Sequence variants of a minibinder against DNA gyrase inhibitor

The target is DNA gyrase inhibitor, with the sequence: MNYEIKQEEKRTVAGFHLVGPWEQTVKKGFEQLMMWVDSKNIVPKEWVAVYYDNPDETPAEKLRCDTVVTVPGYFTLPENSEGVILTEITGGQYAVAVARVVGDDFAKPWYQFFNSLLQDSAYEMLPKPCFEVYLNNGAEDGYWDIEMYVAVQPKHH

The starting minibinder has the sequence: LKERVRELLARFERTGSPEVYRQTLRAGDALAEYWSRNGPPFDAPLFFFGLYMRLQEARARHARQ

A model of the two together, with the target as the first chain:
């Protein structure tokens, strides 16, 4: 899989932090996010899901994720934004790949990306949250174009 | 399939065997193929991230011998 190593600036993000089985919380989180974005007339730069846990090590009811939009660094929460978090995705060095997801198989492009990164001779993956940026509305379009982000650093020899 | 991957990963972590490493990757491939055909669970990407992080760390550790 093709990927680029990029230096990313920090992202200021606003949305919902959720705890529980991701198959339930990510959908609920984006539903809540869409309602909040519409009700406050927010113009989001990016739609993002951030995953904080290893599901092989964390019980499903304790899994953490964020469903957020990227906003300008000067952004402040409007009045009546109950439950909305304003936080940052850390800047730094990332491997970035674009993939098209067909048939809701998000696992396949992520698997191919991690497999390619494991074989990279110059960079190693960091234990920082992975995130994906949605480039289109797959519910309308019948496919998802996503950018996948993995924090990396140069290998130590 | 997940149990097979977990078992092989644990064996590689203990032994550093290049053959067990390859077997672990092949088991991961089989699981990814199975999930692609049968509908992956939502957390499948992060299962693979956890797997590959552990492989990366174990490989680096054994190479420092």
């Amino acid at each position: 899989m093709n990927y680029e190593i990029k230096q990313e600036e920090k992202r200021t993000v606003a949305g919902f932090h959720l705890v529980g089985p991701w198959e339930q919380t990510v959908k609920k989180g984006f539903e809540q996010l869409m309602m909040w974005v519409d009700s406050k007339n927010i113009v989001p730069k990016e739609w993002v899901a951030v995953y904080y846990d290893n599901p092989d090590e964390t019980p499903a009811e304790k899994l953490r994720c964020d469903t957020v939009v990227t906003v300008p660094g000067y952004f402040t929460l409007p009045e009546n934004s109950e439950g909305v978090i304003l936080t940052e995705i850390t800047g730094g060095q990332y491997a970035v790949a674009v993939a098209r997801v067909v048939g809701d198989d998000f696992a396949k492009p992520w698997y191919q990306f991690f497999n390619s990164l494991l074989q990279d001779s110059a960079y190693e993956m960091l234990p920082k949250p992975c995130f994906e940026v949605y480039l289109n509305n797959g519910a309308e379009d019948g496919y998802w174009d996503i950018e996948m982000y993995v924090a990396v650093q140069p290998k130590h020899h | 399939l997940k149990e097979r991957v977990r078992e092989l990963l644990a064996r590689f972590e203990r032994t550093g065997s290049p053959e067990v490493y390859r077997q672990t990757l092949r088991a991961g491939d089989a699981l990814a193929e199975y999930w692609s055909r049968n509908g992956p669970p939502f957390d499948a990407p992060l299962f693979f991230f956890g797997l590959y992080m552990r492989l990366q760390e174990a490989r680096a550790r054994h190479a420092r011998q």

All structures and binding outcomes here are predictions from computer-generated interfaces, not measurements.

Following R6->Y/F47->Y, the first variant shows impaired predicted binding relative to the starting design. Originally, R6 in binder helix 1 forms a salt bridge with target D56, and F47 in binder helix 3 rests against the same residue. Tyrosine cannot supply that charge pairing, but the variant has no reliable modelled placement, so the cause is uncertain. The starting design remains the current lead.

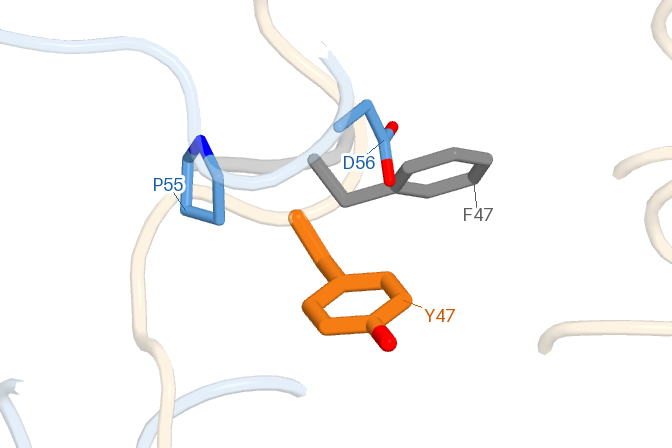
Close-up of F47->Y, with the old side chain in gray, the new one in orange, and target P55 and D56 in blue. Each close-up shows one of several predicted models, with close polar atoms joined by dashes; a bond that most other predictions lack is treated as absent in the text.

L46->M, in binder helix 3, makes predicted binding much stronger. Leucine lies against target W22, Y51 and P55; methionine keeps these contacts and also reaches target C130. Its longer, flexible side chain probably fills this largely nonpolar pocket more completely. The variant becomes the current lead.

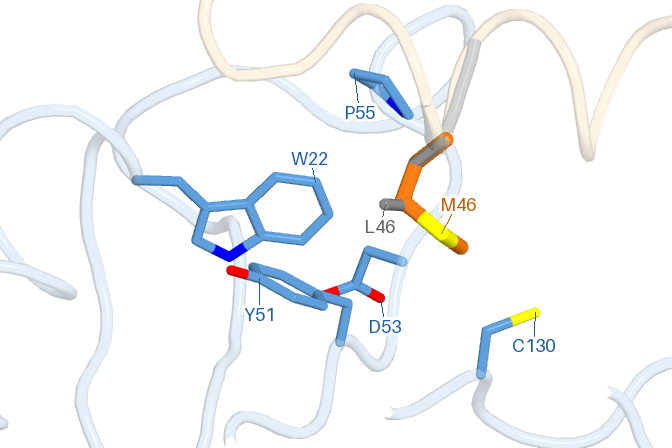
L46->M among target W22, Y51, P55 and C130.

Evaluating D29->V/F42->L suggests much poorer predicted binding. In binder helix 2, valine keeps a backbone hydrogen bond to target Y111 but replaces the aspartate's side-chain bond with nonpolar contact. In the binder loop, leucine stays against target W22 and E23 and adds a backbone hydrogen bond to E23, yet falls short of V26 and Y51. Either loss could account for the decline, and neither change is kept.

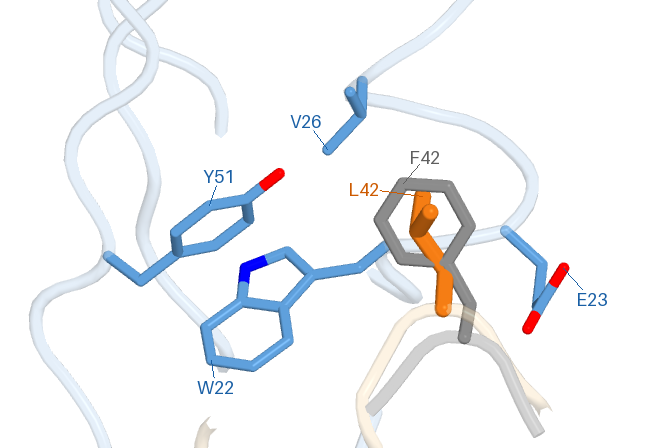
F42->L beside target W22, E23, V26 and Y51.

With F49->Y in helix 3, the modelled binder plausibly binds worse. Phenylalanine sits against target F114, M125 and C130. Tyrosine gives up M125 and hydrogen bonds to the target backbone at L126 and K128. These bonds may not repay the cost of burying a hydroxyl in a mostly nonpolar site, and F49 stays.

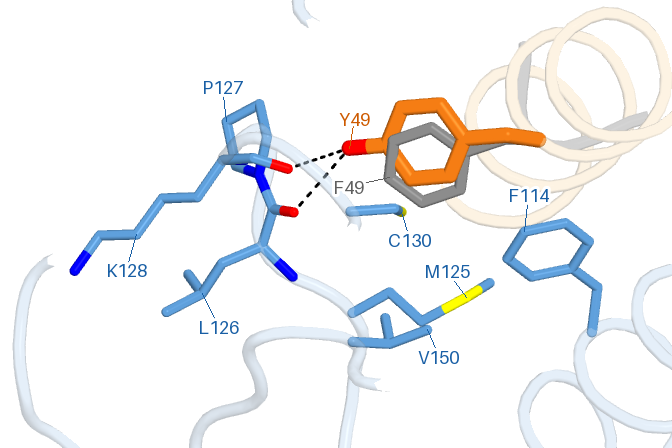
F49->Y with target F114, M125, L126, K128 and C130.

Following Y21->D/D29->L in helix 2, the binder is expected to bind far less tightly. Binder position 21 loses its faint contact with target L118, and L29 touches target Y111 without the aspartate's hydrogen bonding. Binder R59 also loses its bond to the target L118 backbone, although it escapes the like charge of target K155. Lost hydrogen bonding is a plausible cause, and the current lead stands.

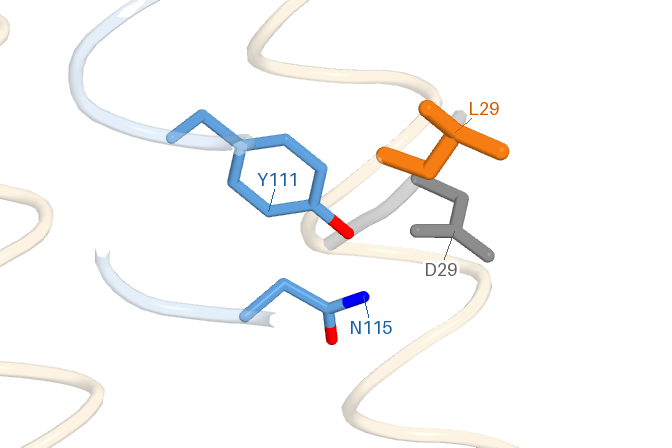
D29->L beside target Y111 and N115.

The model estimates that F47->V/Q56->D, both in binder helix 3, diminishes binding. V47 touches target P55 instead of target D56. Binder Q56 lies along target E124 and M125 and bonds to the M125 backbone; the shorter aspartate loses this bond, touches target L118 and brings a negative charge near E124, probably causing repulsion. Binder K2 gains a salt bridge with target D56, but binder F42 leaves target Y51, and binder L55 and R59 no longer rest on L118. The variant is dropped.

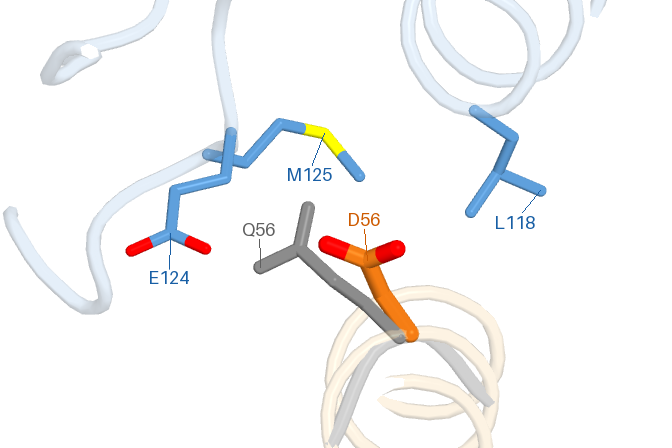
Q56->D near target L118, E124 and M125.

Following D43->F, the complex shows essentially unchanged predicted binding. At this position in binder helix 3, both side chains touch target W22 and P55. The aromatic ring finds no new partner, which may explain why it adds little. The current lead keeps D43.

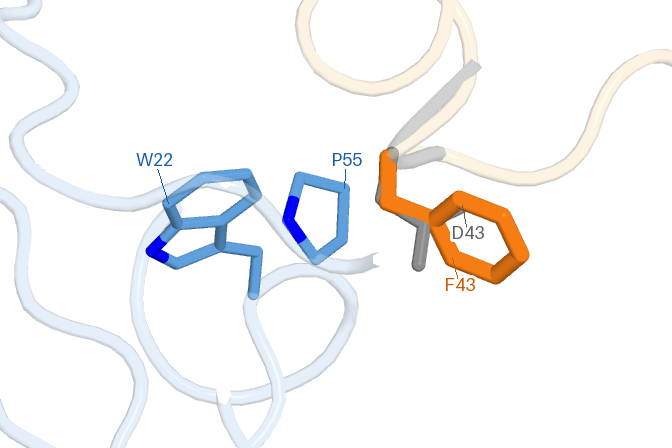
D43->F next to target W22 and P55.

F49->I makes predicted binding much weaker. The variant cannot be placed on the target with confidence, so its contacts are unknown. A shorter, branched side chain may be unable to span target F114, M125 and C130 as the flat phenyl ring does. Phenylalanine is retained.

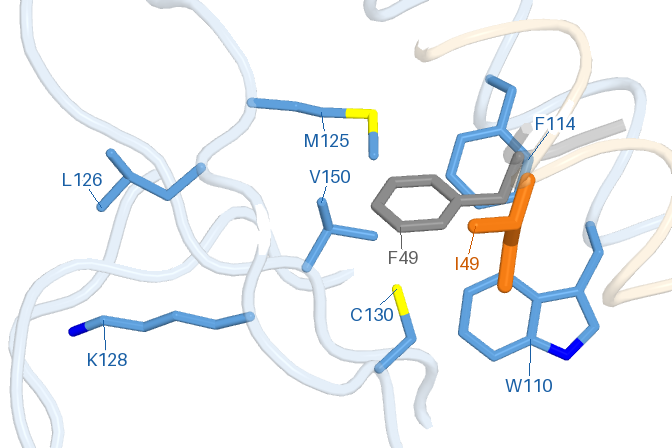
F49->I with target W110, F114, M125 and C130.

Assessment of Y21->I/F42->R suggests better predicted binding. Binder I21 has no lasting contact with the target. In the loop, R42 keeps target W22 and E23, trades V26 for F106, hydrogen bonds to Y51 and, through its backbone, to E23, and forms a salt bridge with E132. Arginine plausibly suits a site where aromatic and acidic residues meet. Binder Y52 also gains a hydrogen bond to target N115. The effects of the two changes cannot be separated, and both enter the current lead.

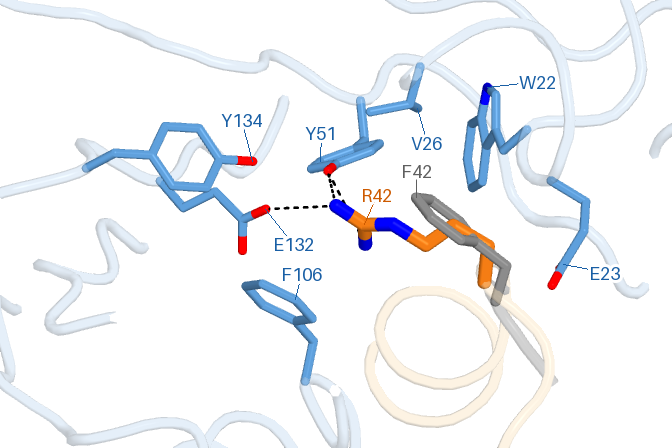
F42->R among target W22, E23, Y51, F106 and E132.

With P45->F/M53->V in helix 3, the binder is predicted to bind far worse. Proline rests on target A107 and W110, whereas phenylalanine leaves A107 and extends to Y51 and F114. Methionine covers target M125, L126 and P127, whereas valine only grazes M125 and P127. Crowding at binder position 45 or lost coverage at 53 may outweigh the new contacts of binder R6 with target D56 and binder F49 with target P127. Neither change is adopted.

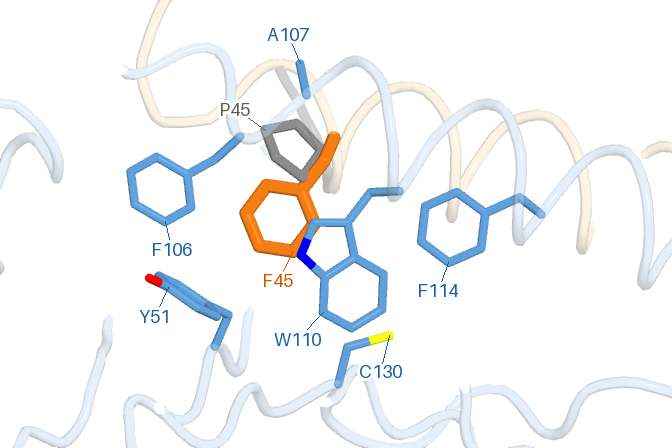
P45->F with target Y51, A107, W110 and F114.

Following A32->I/F47->R, the binder is expected to hold the target much less tightly. In the current lead, A32 in helix 2 touches target Y111 and F47 touches target D56. Arginine could in principle pair with that aspartate, but no dependable arrangement of the complex emerges, so contacts cannot explain the result. The variant is set aside.

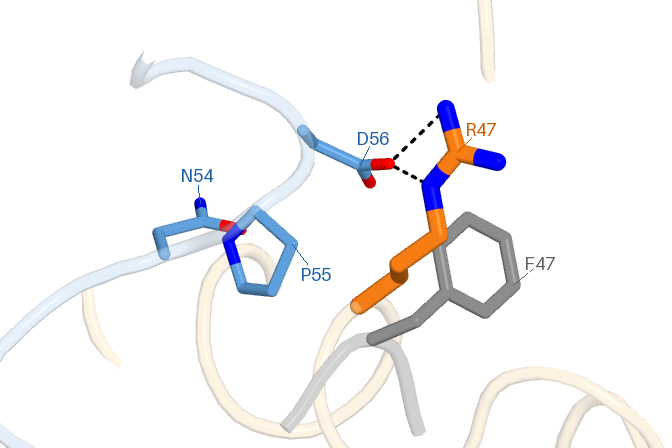
F47->R near target N54, P55 and D56.

By the model's estimate, A32->V alone greatly diminishes binding. Valine keeps target Y111 and adds K108, and the backbone of binder L25 gains a hydrogen bond to Y111, but binder R42 loses its backbone bond to target E23. The branched side chain may shift how helix 2 sits on the target. Alanine stays.

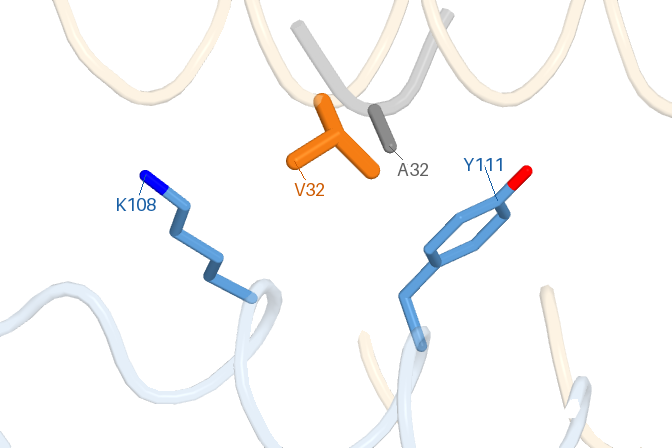
A32->V beside target K108 and Y111.

Following A32->F, the complex shows impaired predicted binding. Phenylalanine also touches target K108 and Y111, while binder S36 loses its hydrogen bond to target D105. The decline is milder than with valine, so size alone is not the explanation; branching near the backbone may be especially awkward in this helix. A32 is again retained.

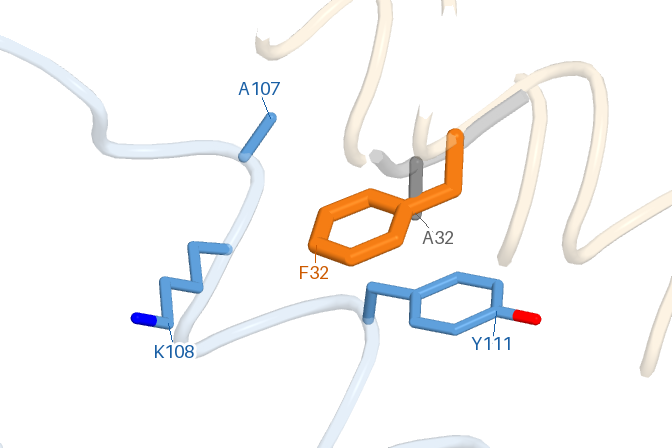
A32->F beside target A107, K108 and Y111.

M46->V/R59->I makes computed binding far weaker, and the variant has no trustworthy placement. Valine is probably too short for the pocket that methionine occupies between target W22, Y51, P55 and C130. Isoleucine removes the like charge near target K155 but cannot reproduce the arginine's hydrogen bond to the target L118 backbone. Either change could be responsible, and both are discarded.

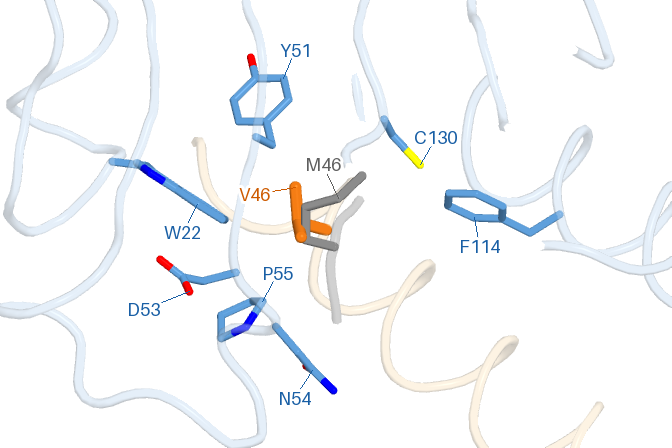
M46->V with target W22, Y51, P55 and C130.

Evaluating I21->Y/Y52->A points to better predicted binding. The restored binder Y21 brushes target L118. In helix 3, A52 keeps target F114 and L118 but gives up the tyrosine's contacts with Y111 and N115, including the hydrogen bond. The binder L25 backbone now bonds to target Y111, binder R42 exchanges target F106 for V26, and binder R59 no longer rests on target L118. Removing the large ring may let the helices settle more favorably, although neither change is tested alone. This variant becomes the current lead.

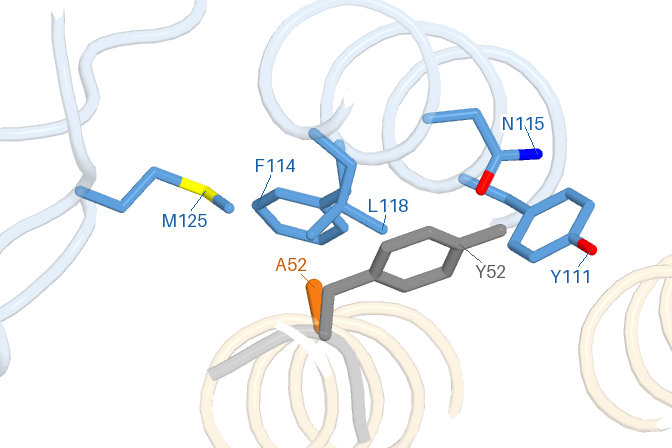
Y52->A among target Y111, F114, N115 and L118.

With D29->V/M46->W in place, the binder is predicted to bind much worse, and its position on the target is unresolved. Valine cannot make the aspartate's side-chain hydrogen bond to target Y111, and a rigid tryptophan may overfill the methionine's pocket beside target W22 and Y51. The current lead is unchanged.

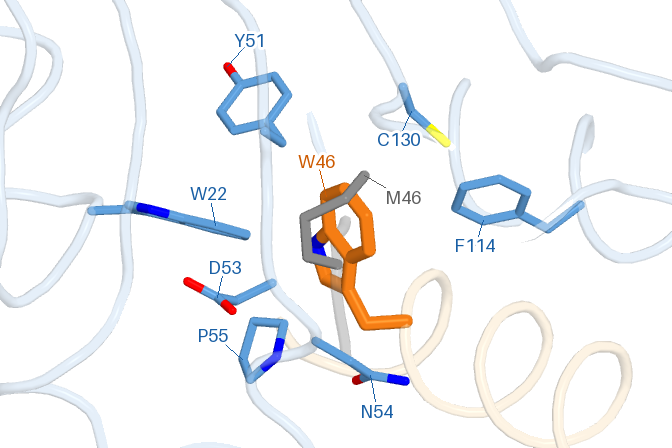
M46->W with target W22, Y51, P55 and C130.

Following D29->E/R42->A, the binder is expected to bind about as tightly as the current lead. E29 keeps contact and a backbone hydrogen bond with target Y111 but loses the side-chain bond. A42 still touches target W22 and E23, without the arginine's V26 contact, hydrogen bonds or salt bridge to E132. The contacts do not explain why these losses are tolerated. The changes are not carried forward.

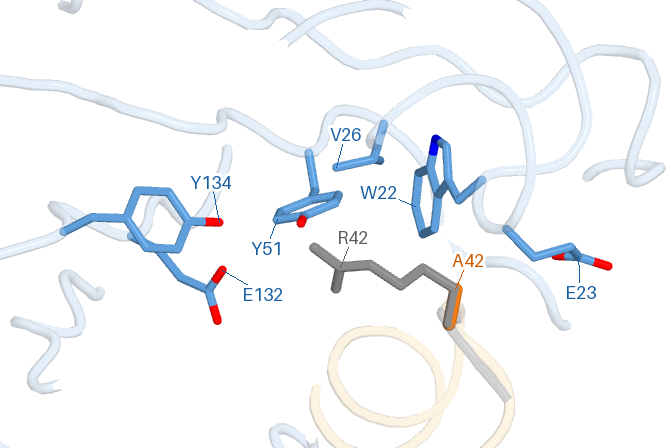
R42->A near target W22, E23, V26, Y51 and E132.

The model estimates that P40->H leaves binding about the same. In the binder loop, proline lies against target D105 and A107. Histidine adds contact with F106 and hydrogen bonds to the target backbone at D104, F106 and A107. However, binder R42 loses its salt bridge with target E132 and binder P45 loses target F106, so gains and losses may cancel. P40 stays.

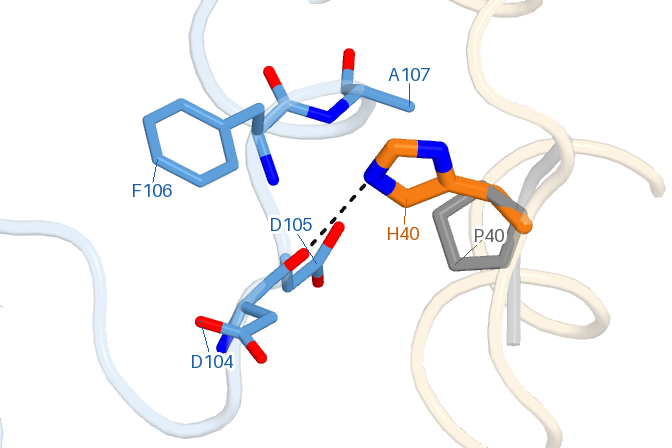
P40->H alongside target D104, D105, F106 and A107.

Following L25->Q/G28->A in binder helix 2, the complex shows little change in predicted binding. Q25 keeps the backbone hydrogen bond to target Y111 and adds a bond to N115, while A28 meets Y111 more fully than glycine does. These additions appear to bring no net benefit, and the current lead stands.

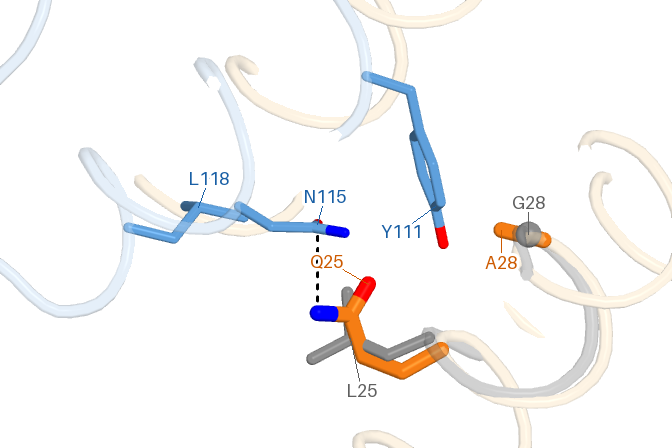
L25->Q/G28->A near target Y111, N115 and L118.

The best design overall carries F42->R/L46->M/Y52->A, with position 21 back at its original tyrosine. It is predicted to bind far better than the starting design, and its interface is modelled with confidence. Its sequence is: LKERVRELLARFERTGSPEVYRQTLRAGDALAEYWSRNGPPRDAPMFFFGLAMRLQEARARHARQ

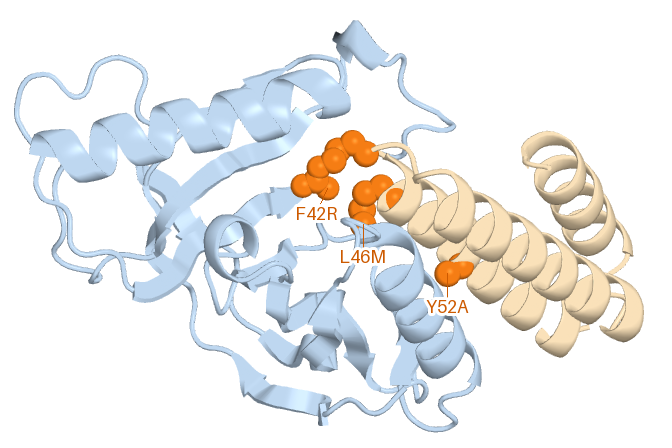
The final complex, with the target in pale blue, the binder in pale orange, and side chains that differ from the start as orange spheres.

Against this target, the predictions favor a binder whose helix 3 presents a closely fitted nonpolar face. The clearest preferences are a flexible methionine at binder position 46, between target W22, Y51, P55 and C130, and phenylalanine at 49, against target F114 and C130. Paired changes give less direct support for a small residue at binder position 52 and for keeping P45, M53, the backbone-bonding Q56 and R59, and R6 and F47 beside target D56.

In binder helix 2, the predictions favor alanine at 32 and, more tentatively, an acidic residue at 29, both against target Y111. Arginine suits loop position 42 but appears dispensable, at least alongside E29, and binder positions 25, 28, 40 and 43 tolerate the changes tried. The predictions disfavor enlarging A32 or placing tyrosine or isoleucine at 49. Variants with valine or tryptophan at 46, a nonpolar residue at 29, or a negative charge near target E124 also fare poorly, though each carries a second change.